# Reading a minibinder interface on the WWP2 C2 domain

The starting design was a 92-residue minibinder set against the C2 domain of human WWP2, a NEDD4-like E3 ubiquitin-protein ligase.

Target sequence: MASASSSRAGVALPFEKSQLTLKVVSAKPKVHNRQPRINSYVEVAVDGLPSETKKTGKRIGSSELLWNEIIILNVTAQSHLDLKVWSCHTLRNELLGTASVNLSNVLKNNGGKMENM

Starting binder: MRFRRRRGERVRIQRSQPNYVVVLIEDRRDGRVRVRFYRPVGGDEYVFEREVAVRYPPSRRTRVFALVVSDPDSDFVIFVVQFLRLPPSSSQ

Predicted complex (target, then binder):
């Protein structure tokens, strides 16, 4: 029902939604010090939308936090991703780090080098 | 930097913030990508940090990016590999 009645024709956007497969490999502190054993996960949000927010599983690590986990997201070429690294504690989670990724910038910076054939 | 190239593999070198060098070694026939991350250690020097292997369905419409990302005031850097599947028509 809704798929045909959407703003598809009225907006004339150049890009449709695409599948982004994101392998969340690891995270580490910028400065190598103080490395407690923690239980952590990564949260990835697309354009701040709760319905497009996914999390890795929780993993225990100390110096380098390793998940090696695949997350699948629905994005456009203009999507903004917010990645957050959370440490799990008994009463509340602590935010350890953040990263913002604009897919348009990723494509622009790497578009001309995408196929090194 | 030297890479042993196998038949059918393609090598791409990219930079990723903050100043990492990333080498992507693709075998599009096998749908396999090896991603090697090299960390800057001062001057123009880099050290090997990690290799990640990922398989994906072979497709001319899939773009692969390896990123080291961090907000300026974040204490952590995050390592990710992105596979972005473009729509059937890239001109849309």
């Amino acid at each position: 029902m809704a798929s045909a009645s959407s703003s598809r024709a009225g907006v004339a956007l150049p890009f449709e939604k695409s599948q982004l497969t994101l392998k969340v490999v690891s995270a580490k502190p910028k400065v190598h010090n103080r490395q407690p054993r923690i239980n952590s996960y990564v949260e990835v949000a697309v354009d701040g939308l709760p319905s497009e927010t996914k999390k890795t599983g929780k993993r225990i690590g100390s110096s380098e936090l390793l998940w090696n986990e695949i997350i699948i997201l629905n994005v456009t070429a203009q999507s903004h991703l917010d990645l957050k690294v959370w440490s799990c504690h008994t009463l509340r989670n602590e935010l350890l780090g953040t990263a913002s990724v604009n897919l348009s910038n990723v494509l622009k910076n790497n578009g001309g080098k995408m196929e090194n054939m | 930097m030297r890479f042993r190239r196998r038949r059918g593999e393609r090598v791409r070198i990219q930079r990723s913030q903050p100043n990492y060098v990333v080498v992507l070694i693709e075998d599009r026939r096998d749908g396999r990508v090896r991603v090697r991350f090299y960390r800057p250690v001062g001057g123009d020097e880099y050290v090997f940090e990690r290799e990640v292997a990922v398989r994906y369905p072979p497709s001319r419409r899939t773009r692969v990016f390896a990123l080291v990302v961090s907000d300026p005031d974040s204490d952590f850097v995050i390592f990710v590999v992105q596979f972005l599947r473009l729509p059937p028509s890239s001109s849309q």

The binder's sixth strand paired, backbone to backbone, with the target strand running from Gln19 to Lys28. Along it, binder Phe76, Ile78, Val80, Gln82 and Leu84 faced mostly hydrophobic target residues. The binder's fifth strand lay against target Ala99, Val101, Val106 and Leu107, and the following loop hydrogen-bonded to target Lys30, Thr98 and Ser100. Its fourth strand passed a more polar patch, including target Lys23, Lys28 and Glu64.

All structures were computed, and each outcome comes from comparing predicted interfaces, with nothing measured. Every variant was made from the best design so far, called the parent, and judged against it. Mutations always refer to the binder.

## 1. Gln82Leu/Leu84Arg

Gln82Leu/Leu84Arg left predicted binding about the same. Leu82 lay against target Leu20 and Leu22 just as glutamine had, while Arg84 kept target Leu107 but lost Leu20. Arginine's long aliphatic stem may partly substitute for leucine. The parent was retained.

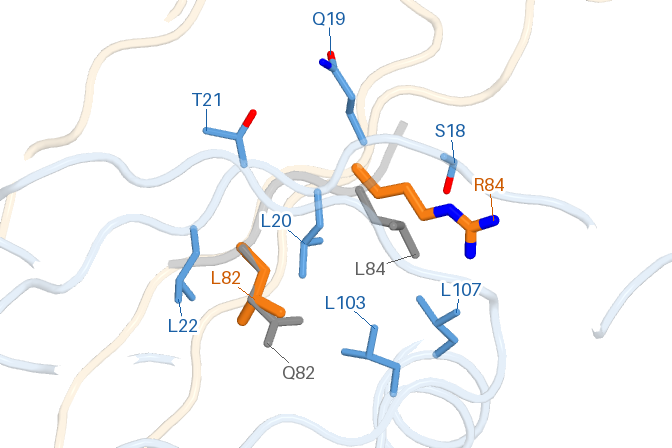
Gln82Leu/Leu84Arg near target Leu20, Leu22 and Leu107, with old side chains gray, new ones orange and target residues blue. The close-ups each come from a single predicted structure, whose polar contacts are dashed; some don't hold up in repeat predictions, and the text doesn't count them.

## 2. Arg12Met/Phe79Glu/Gln92Val

With Arg12Met/Phe79Glu/Gln92Val, predicted binding was far weaker, and the binder could not be placed reliably. In the parent, Phe79 paired with target Val25 and Ser26 and covered Ser26 and Lys28. Arg12 touched target Lys113 and Met114, while Gln92 had no lasting partner. Losing an aromatic residue in the middle of the paired strand is a plausible but unproven cause.

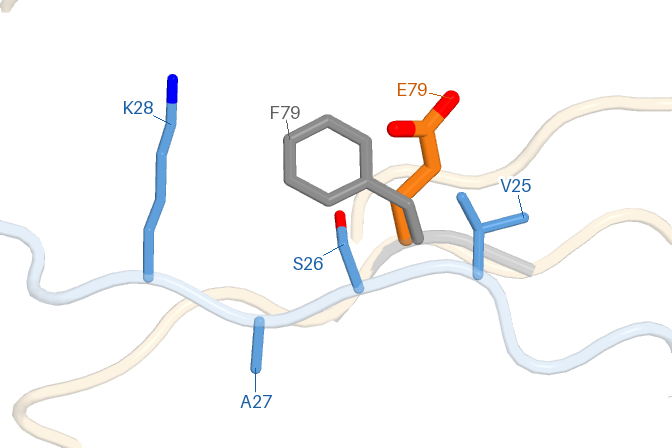
Phe79Glu beside target Val25, Ser26, Ala27 and Lys28.

## 3. Asp71Thr/Phe76Arg/Gln82Phe

Asp71Thr/Phe76Arg/Gln82Phe came out behind in the prediction. Thr71 kept only part of aspartate's hydrogen-bond network, losing target Ser100. Arg76 found polar partners in target Gln35 and Ser62 but left Leu96. Phe82 reached further than glutamine, adding target Leu81, Val101 and Leu103, so any benefit there was apparently outweighed.

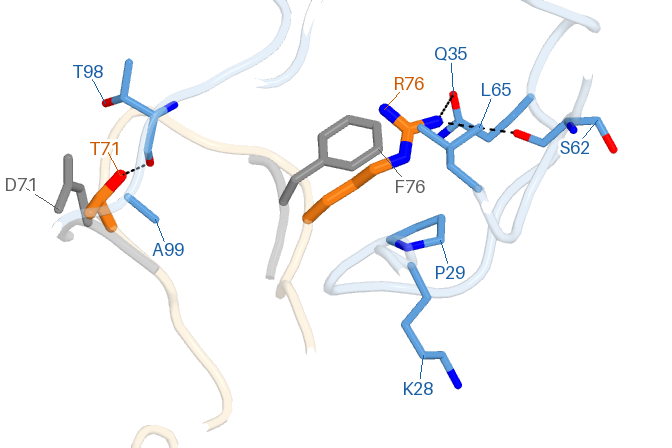
Phe76Arg and Asp71Thr with target Lys28, Gln35, Ser62, Leu65, Thr98 and Ala99.

## 4. Phe76Arg/Val80Leu/Phe83Ile

The modelled interaction got weaker with Phe76Arg/Val80Leu/Phe83Ile. Phe76 had nestled among target Ala27, Lys28, Pro29, Leu65 and Leu96, whereas arginine kept only Leu65. Leu80 added target Val24 and Leu83, and Ile83 preserved the contacts with target Thr21. The poorly filled site around position 76 is the likeliest explanation.

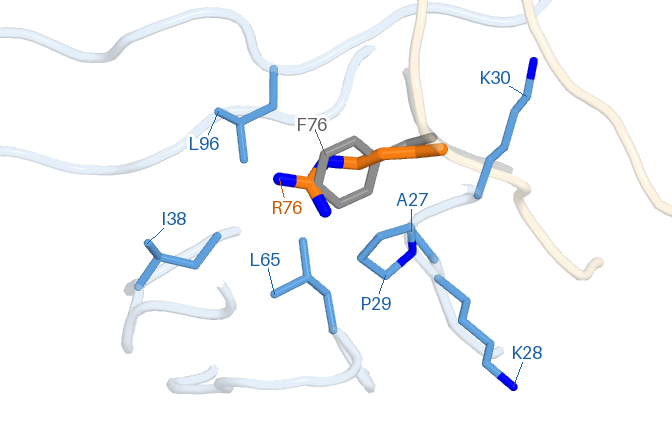
Phe76Arg with target Ala27, Lys28, Pro29, Leu65 and Leu96.

## 5. Arg10Ala/Pro58Ser/Phe83Tyr

Arg10Ala/Pro58Ser/Phe83Tyr reduced predicted binding. Positions 10 and 58 had no stable target contact before or after, and Tyr83 met target Thr21 as phenylalanine had. Binder Gln82 slipped off target Leu22, but the contacts offer no clear explanation.

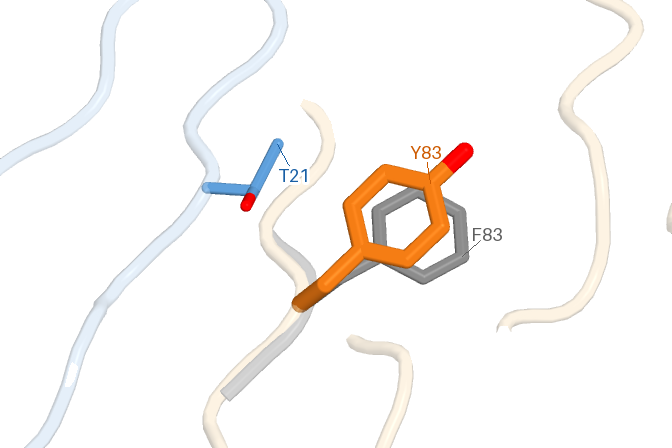
Phe83Tyr next to target Thr21.

## 6. Arg50Glu/Val52Thr/Val77Tyr

Arg50Glu/Val52Thr/Val77Tyr improved predicted binding and became the parent. Arg50 had formed a salt bridge with target Glu64. Glu50 instead bridged to target Lys28, hydrogen-bonded to Ser26 and touched Val25, although it sat near the like charge of Glu64.

Thr52 kept valine's contact with target Val25 and added hydrogen bonds to Lys23 and Asn68. Tyr77 retained its backbone pairing with target Lys28, its side chain now resting only on Lys30. A better polar match to this lysine-rich surface probably helped, though no mutation was tested alone.

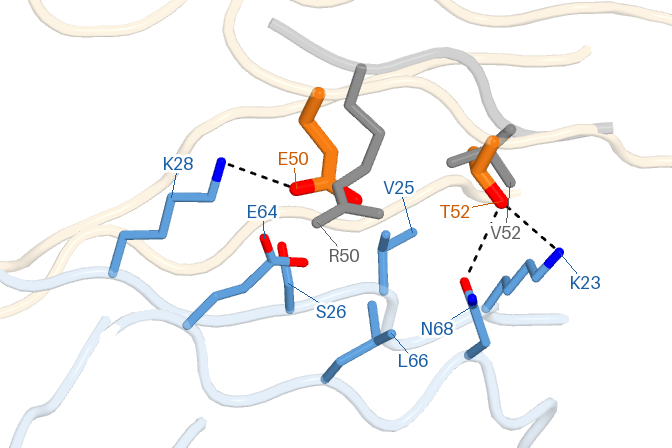
Arg50Glu and Val52Thr with target Lys23, Val25, Ser26, Lys28, Glu64 and Asn68.

## 7. Glu49Trp/Ser74Gln

Glu49Trp/Ser74Gln was computed to be strongly unfavorable, leaving the binder's position uncertain. Glu49 had formed a salt bridge with target Lys28, while Ser74 had fitted against target Gly97 and Thr98, bonding to the latter's backbone. Both replacements were larger, so crowding at either site is possible.

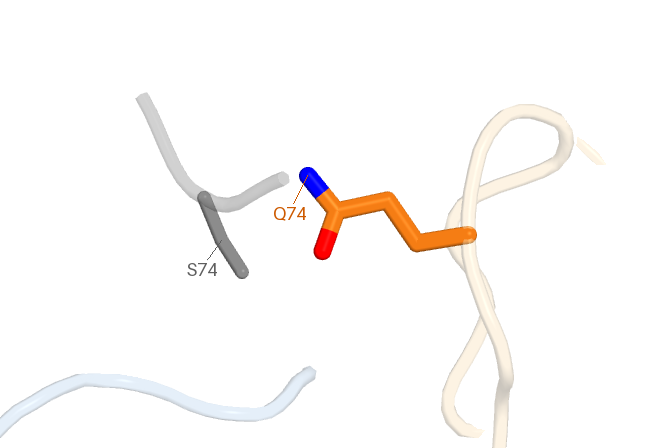
Ser74Gln, with the parent laid onto the new pose and no target residue near enough to draw.

## 8. Ala53Glu/Leu67Gln/Phe83Ile

Predicted binding was slightly stronger with Ala53Glu/Leu67Gln/Phe83Ile, and all three were carried forward. Glu53 kept the backbone hydrogen bond to target Lys23, and Ile83 still paired with and leaned on target Thr21. Leu67 had rested on target Val106, whereas glutamine only grazed Val101 and Val106. Isoleucine's preference for strands may have helped, but these contacts do not explain the small gain.

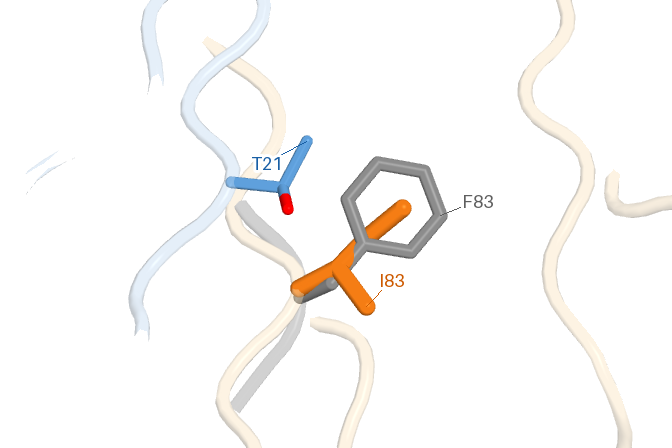
Phe83Ile next to target Thr21.

## 9. Glu53Val/Phe76Glu/Phe79Tyr

Glu53Val/Phe76Glu/Phe79Tyr fell far behind in the prediction, and no dependable arrangement of the complex emerged. The variant put a charge where Phe76 had met target Pro29, Leu65 and Leu96, added a hydroxyl to the ring over target Ser26 and Lys28, and removed an acid near target Lys23. Without new contacts to inspect, the cause could not be assigned.

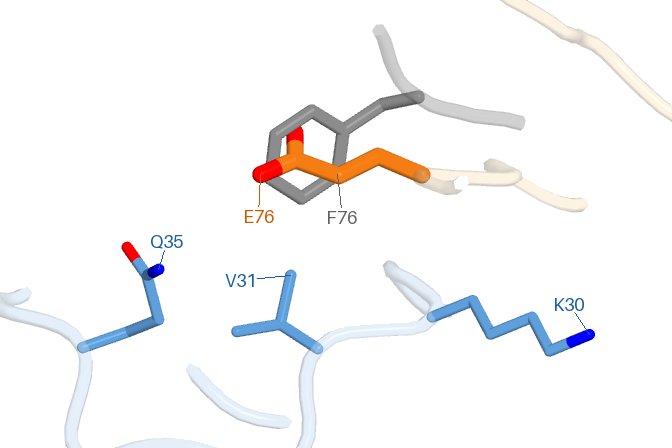
Phe76Glu near target Lys30, Val31 and Gln35, with the parent laid onto the new pose.

## 10. Pro72Tyr/Arg85Ile

Pro72Tyr/Arg85Ile made the modelled interaction much weaker. Arg85 had formed backbone hydrogen bonds with target Ser18 and Gln19, which isoleucine scarcely reached. Tyr72 gained a backbone bond to target Lys30, but binder Glu49 lost contacts with target Lys28. Fraying at the end of the paired strand or reshaping of the loop could account for the loss.

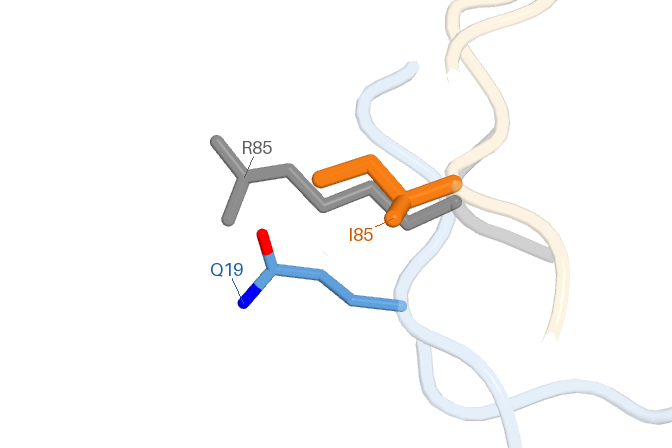
Arg85Ile beside target Gln19.

## 11. Gln14Phe/Arg29Asp/Leu84Arg

Predicted binding was essentially unchanged by Gln14Phe/Arg29Asp/Leu84Arg, so the parent stayed. Phe14 exchanged a hydrogen bond to target Asn110 for packing in that region, and position 29 remained out of contact. Arg84 kept target Leu20 and Leu107 and bonded to the backbone of Leu103, again suggesting that its stem could stand in for leucine.

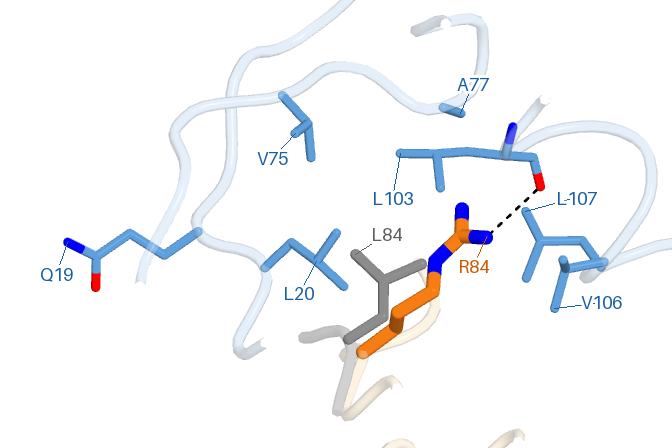
Leu84Arg among target Leu20, Leu103, Val106 and Leu107.

## 12. Val69Leu/Phe76Val/Ile78Tyr

Val69Leu/Phe76Val/Ile78Tyr was computed to be unfavorable. Of phenylalanine's broad set of contacts, Val76 retained only target Lys28. Tyr78 left target Leu83 and bonded to the backbone of Gly97 and Thr98, while Leu69 traded target Ala99 for Leu83. The rearranged side chains probably fitted this hydrophobic surface less well.

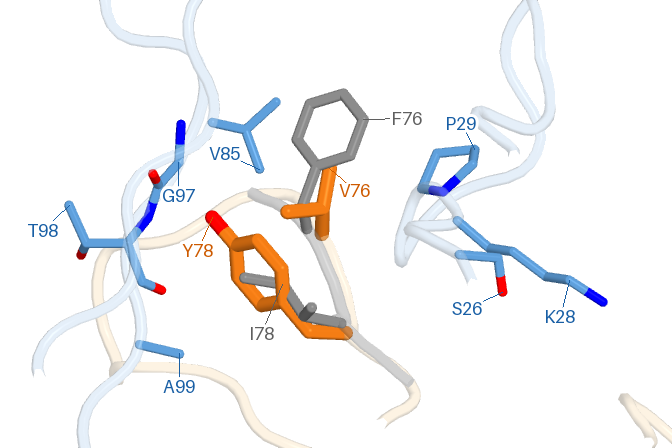
Ile78Tyr and Phe76Val with target Lys28, Pro29, Val85, Gly97 and Thr98.

## 13. Asp30Arg/Phe48Leu

Asp30Arg/Phe48Leu came out ahead in the prediction and became the parent. Neither position had a steady target partner before or after, and the interface gained no contacts elsewhere. The contacts therefore leave the result unexplained, though an effect on the binder's own fold is conceivable.

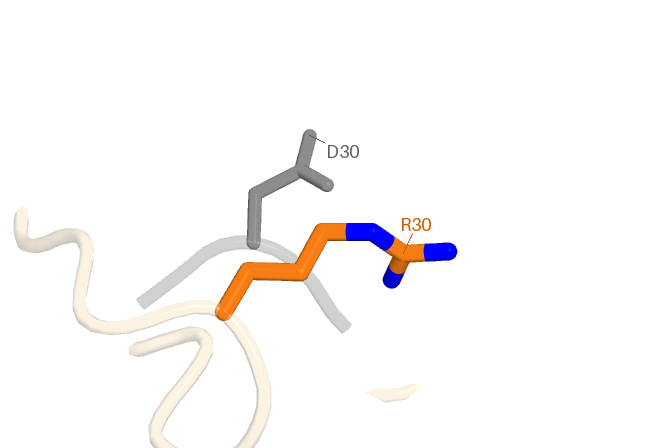
Asp30Arg, with no target residue close enough to draw.

## 14. Glu50Asn/Glu53Tyr/Leu84Ala

With Glu50Asn/Glu53Tyr/Leu84Ala, predicted binding was weaker. Asn50 hydrogen-bonded to target Ser26 and Glu64 but lacked the salt bridge to Lys28. Ala84 only brushed target Leu20, where leucine had covered Ser18, Leu20 and Leu107. Tyr53 kept the backbone bond to target Lys23, making the lost charge pair and lost packing the likelier causes.

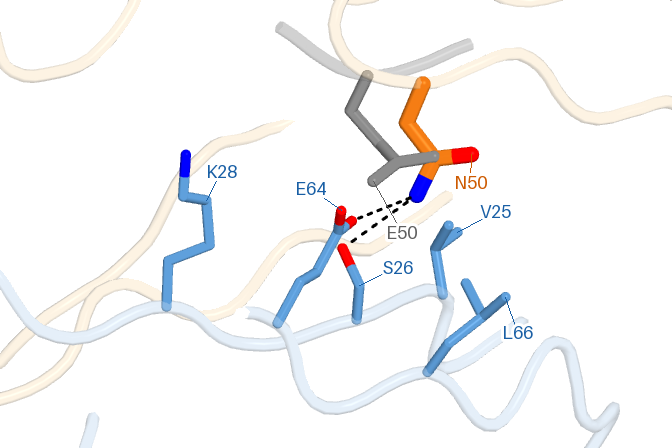
Glu50Asn with target Val25, Ser26, Lys28 and Glu64.

## 15. Glu50Asp/Phe76Glu/Tyr77Leu

Glu50Asp/Phe76Glu/Tyr77Leu came out about level in the prediction and was not kept. Asp50 held target Ser26 but lost the bridge to Lys28, and Leu77 reproduced tyrosine's contacts. Glu76 lay against target Leu96 and Gly97 and formed a salt bridge with Arg34. That pairing, or new contacts from binder Met1 and Ile13 to the target's C-terminal end, may have compensated for the missing ring.

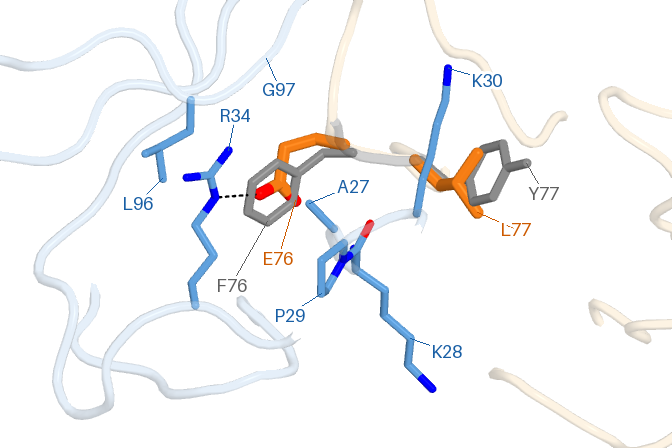
Phe76Glu and Tyr77Leu with target Lys28, Lys30, Arg34, Leu96 and Gly97.

## 16. Val69Leu/Tyr77Pro/Arg85Thr

Predicted binding was reduced by Val69Leu/Tyr77Pro/Arg85Thr. Leu69 moved from target Ala99 and Val101 to Leu83, while Thr85 kept the pairing with target Gln19. Pro77 still paired with target Lys28 but left Lys30, which also lost hydrogen bonds from binder Ser70 and Asp71. Proline's constrained backbone or the larger residue at 69 may have disturbed the loop between them.

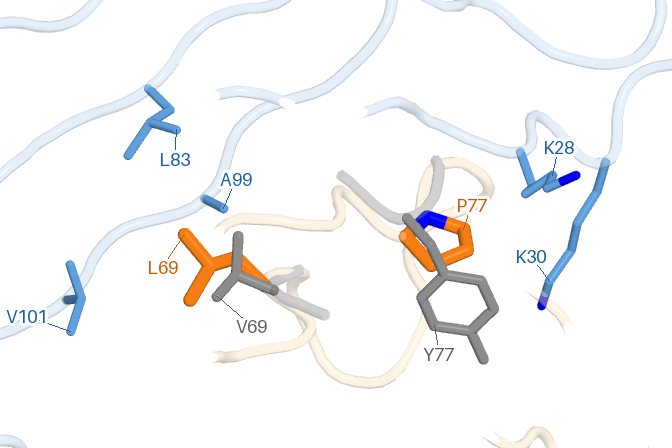
Tyr77Pro and Val69Leu with target Lys28, Lys30, Leu83, Ala99 and Val101.

## 17. Gln14Phe/Thr52Val

Gln14Phe/Thr52Val made little difference to the modelled interaction, and the parent stood. Position 14 only skimmed the target in either form. Val52 stayed on target Val25 but could not hydrogen-bond to Lys23, suggesting that threonine's hydroxyl mattered little here.

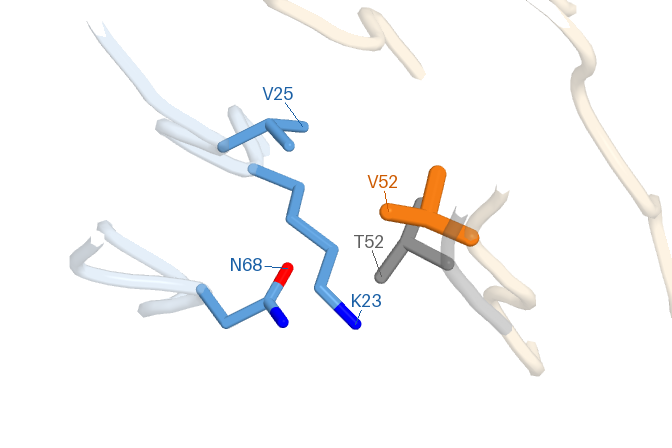
Thr52Val with target Lys23, Val25 and Asn68.

## 18. Arg15Leu/Glu49Lys/Ser89Leu

Arg15Leu/Glu49Lys/Ser89Leu was computed to be roughly neutral and was not adopted. Position 15 had no steady target contact. Lys49 kept its backbone bond to target Lys28 despite the charge reversal, so an acid there appeared dispensable. Leu89 exchanged a hydrogen bond with target Glu16 for contacts with Ser7 and Ala9.

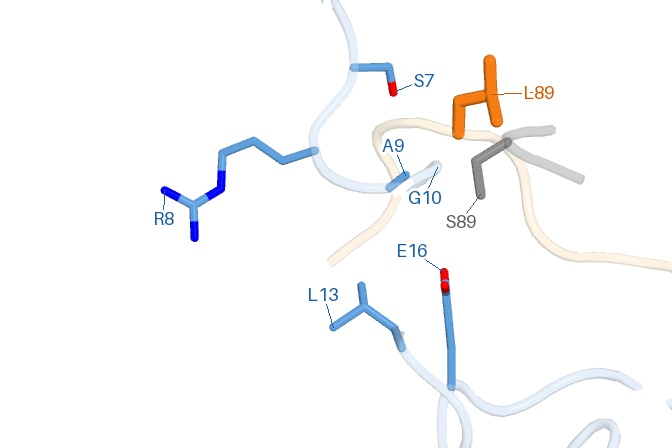
Ser89Leu with target Ser7, Ala9, Leu13 and Glu16.

## What the target wants from a binder

The best design was variant 13, carrying Asp30Arg/Phe48Leu together with the earlier Arg50Glu/Val52Thr/Val77Tyr and Ala53Glu/Leu67Gln/Phe83Ile. Its predicted binding was far stronger than that of the start, and its interface was modelled with confidence.

Final binder: MRFRRRRGERVRIQRSQPNYVVVLIEDRRRGRVRVRFYRPVGGDEYVLEEETEVRYPPSRRTRVFAQVVSDPDSDFYIFVVQILRLPPSSSQ

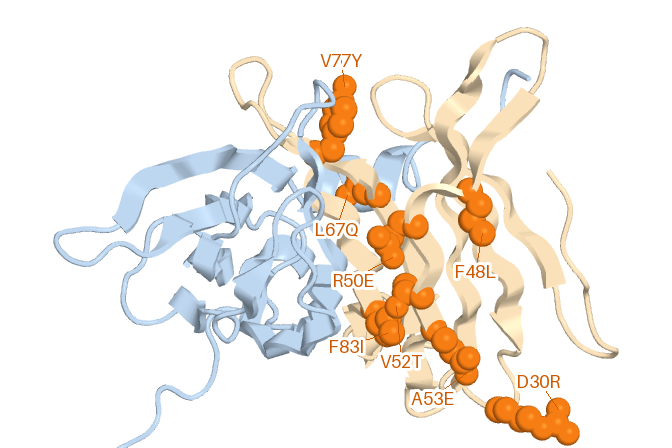
The whole final complex, with the target pale blue, the binder pale orange and side chains that differ from the start as orange spheres.

The predictions favor a binder strand, roughly positions 76 to 85, paired along target Gln19 to Lys28. They favor hydrophobic side chains along one face: Phe76 against target Pro29, Leu65 and Leu96, Ile78 against Leu83 and Val85, and Val80 against Leu22. Position 84 seems to need enough length to reach target Leu107, supplied by leucine or arginine. Beside this strand, binder Phe65 and Val69 extend the nonpolar contact, while the small polar residues Ser70, Asp71 and Ser74 hold target Lys30, Thr98 and Ser100.

On the fourth strand, the favored arrangement has an acid at 50 near target Ser26 and Lys28, although the salt bridge itself was not essential, and threonine or valine at 52 over target Val25.

The predictions argue against arginine or valine at 76, and glutamate there was tolerated only in the variant where it reached target Arg34. They also counsel caution over leucine at 69, larger residues at 72 or 74, proline at 77, alanine at 84, and replacing Asp71, Ile78, Phe79 or Arg85. Each of these changes came with others, so the warnings apply most firmly to the combinations tried.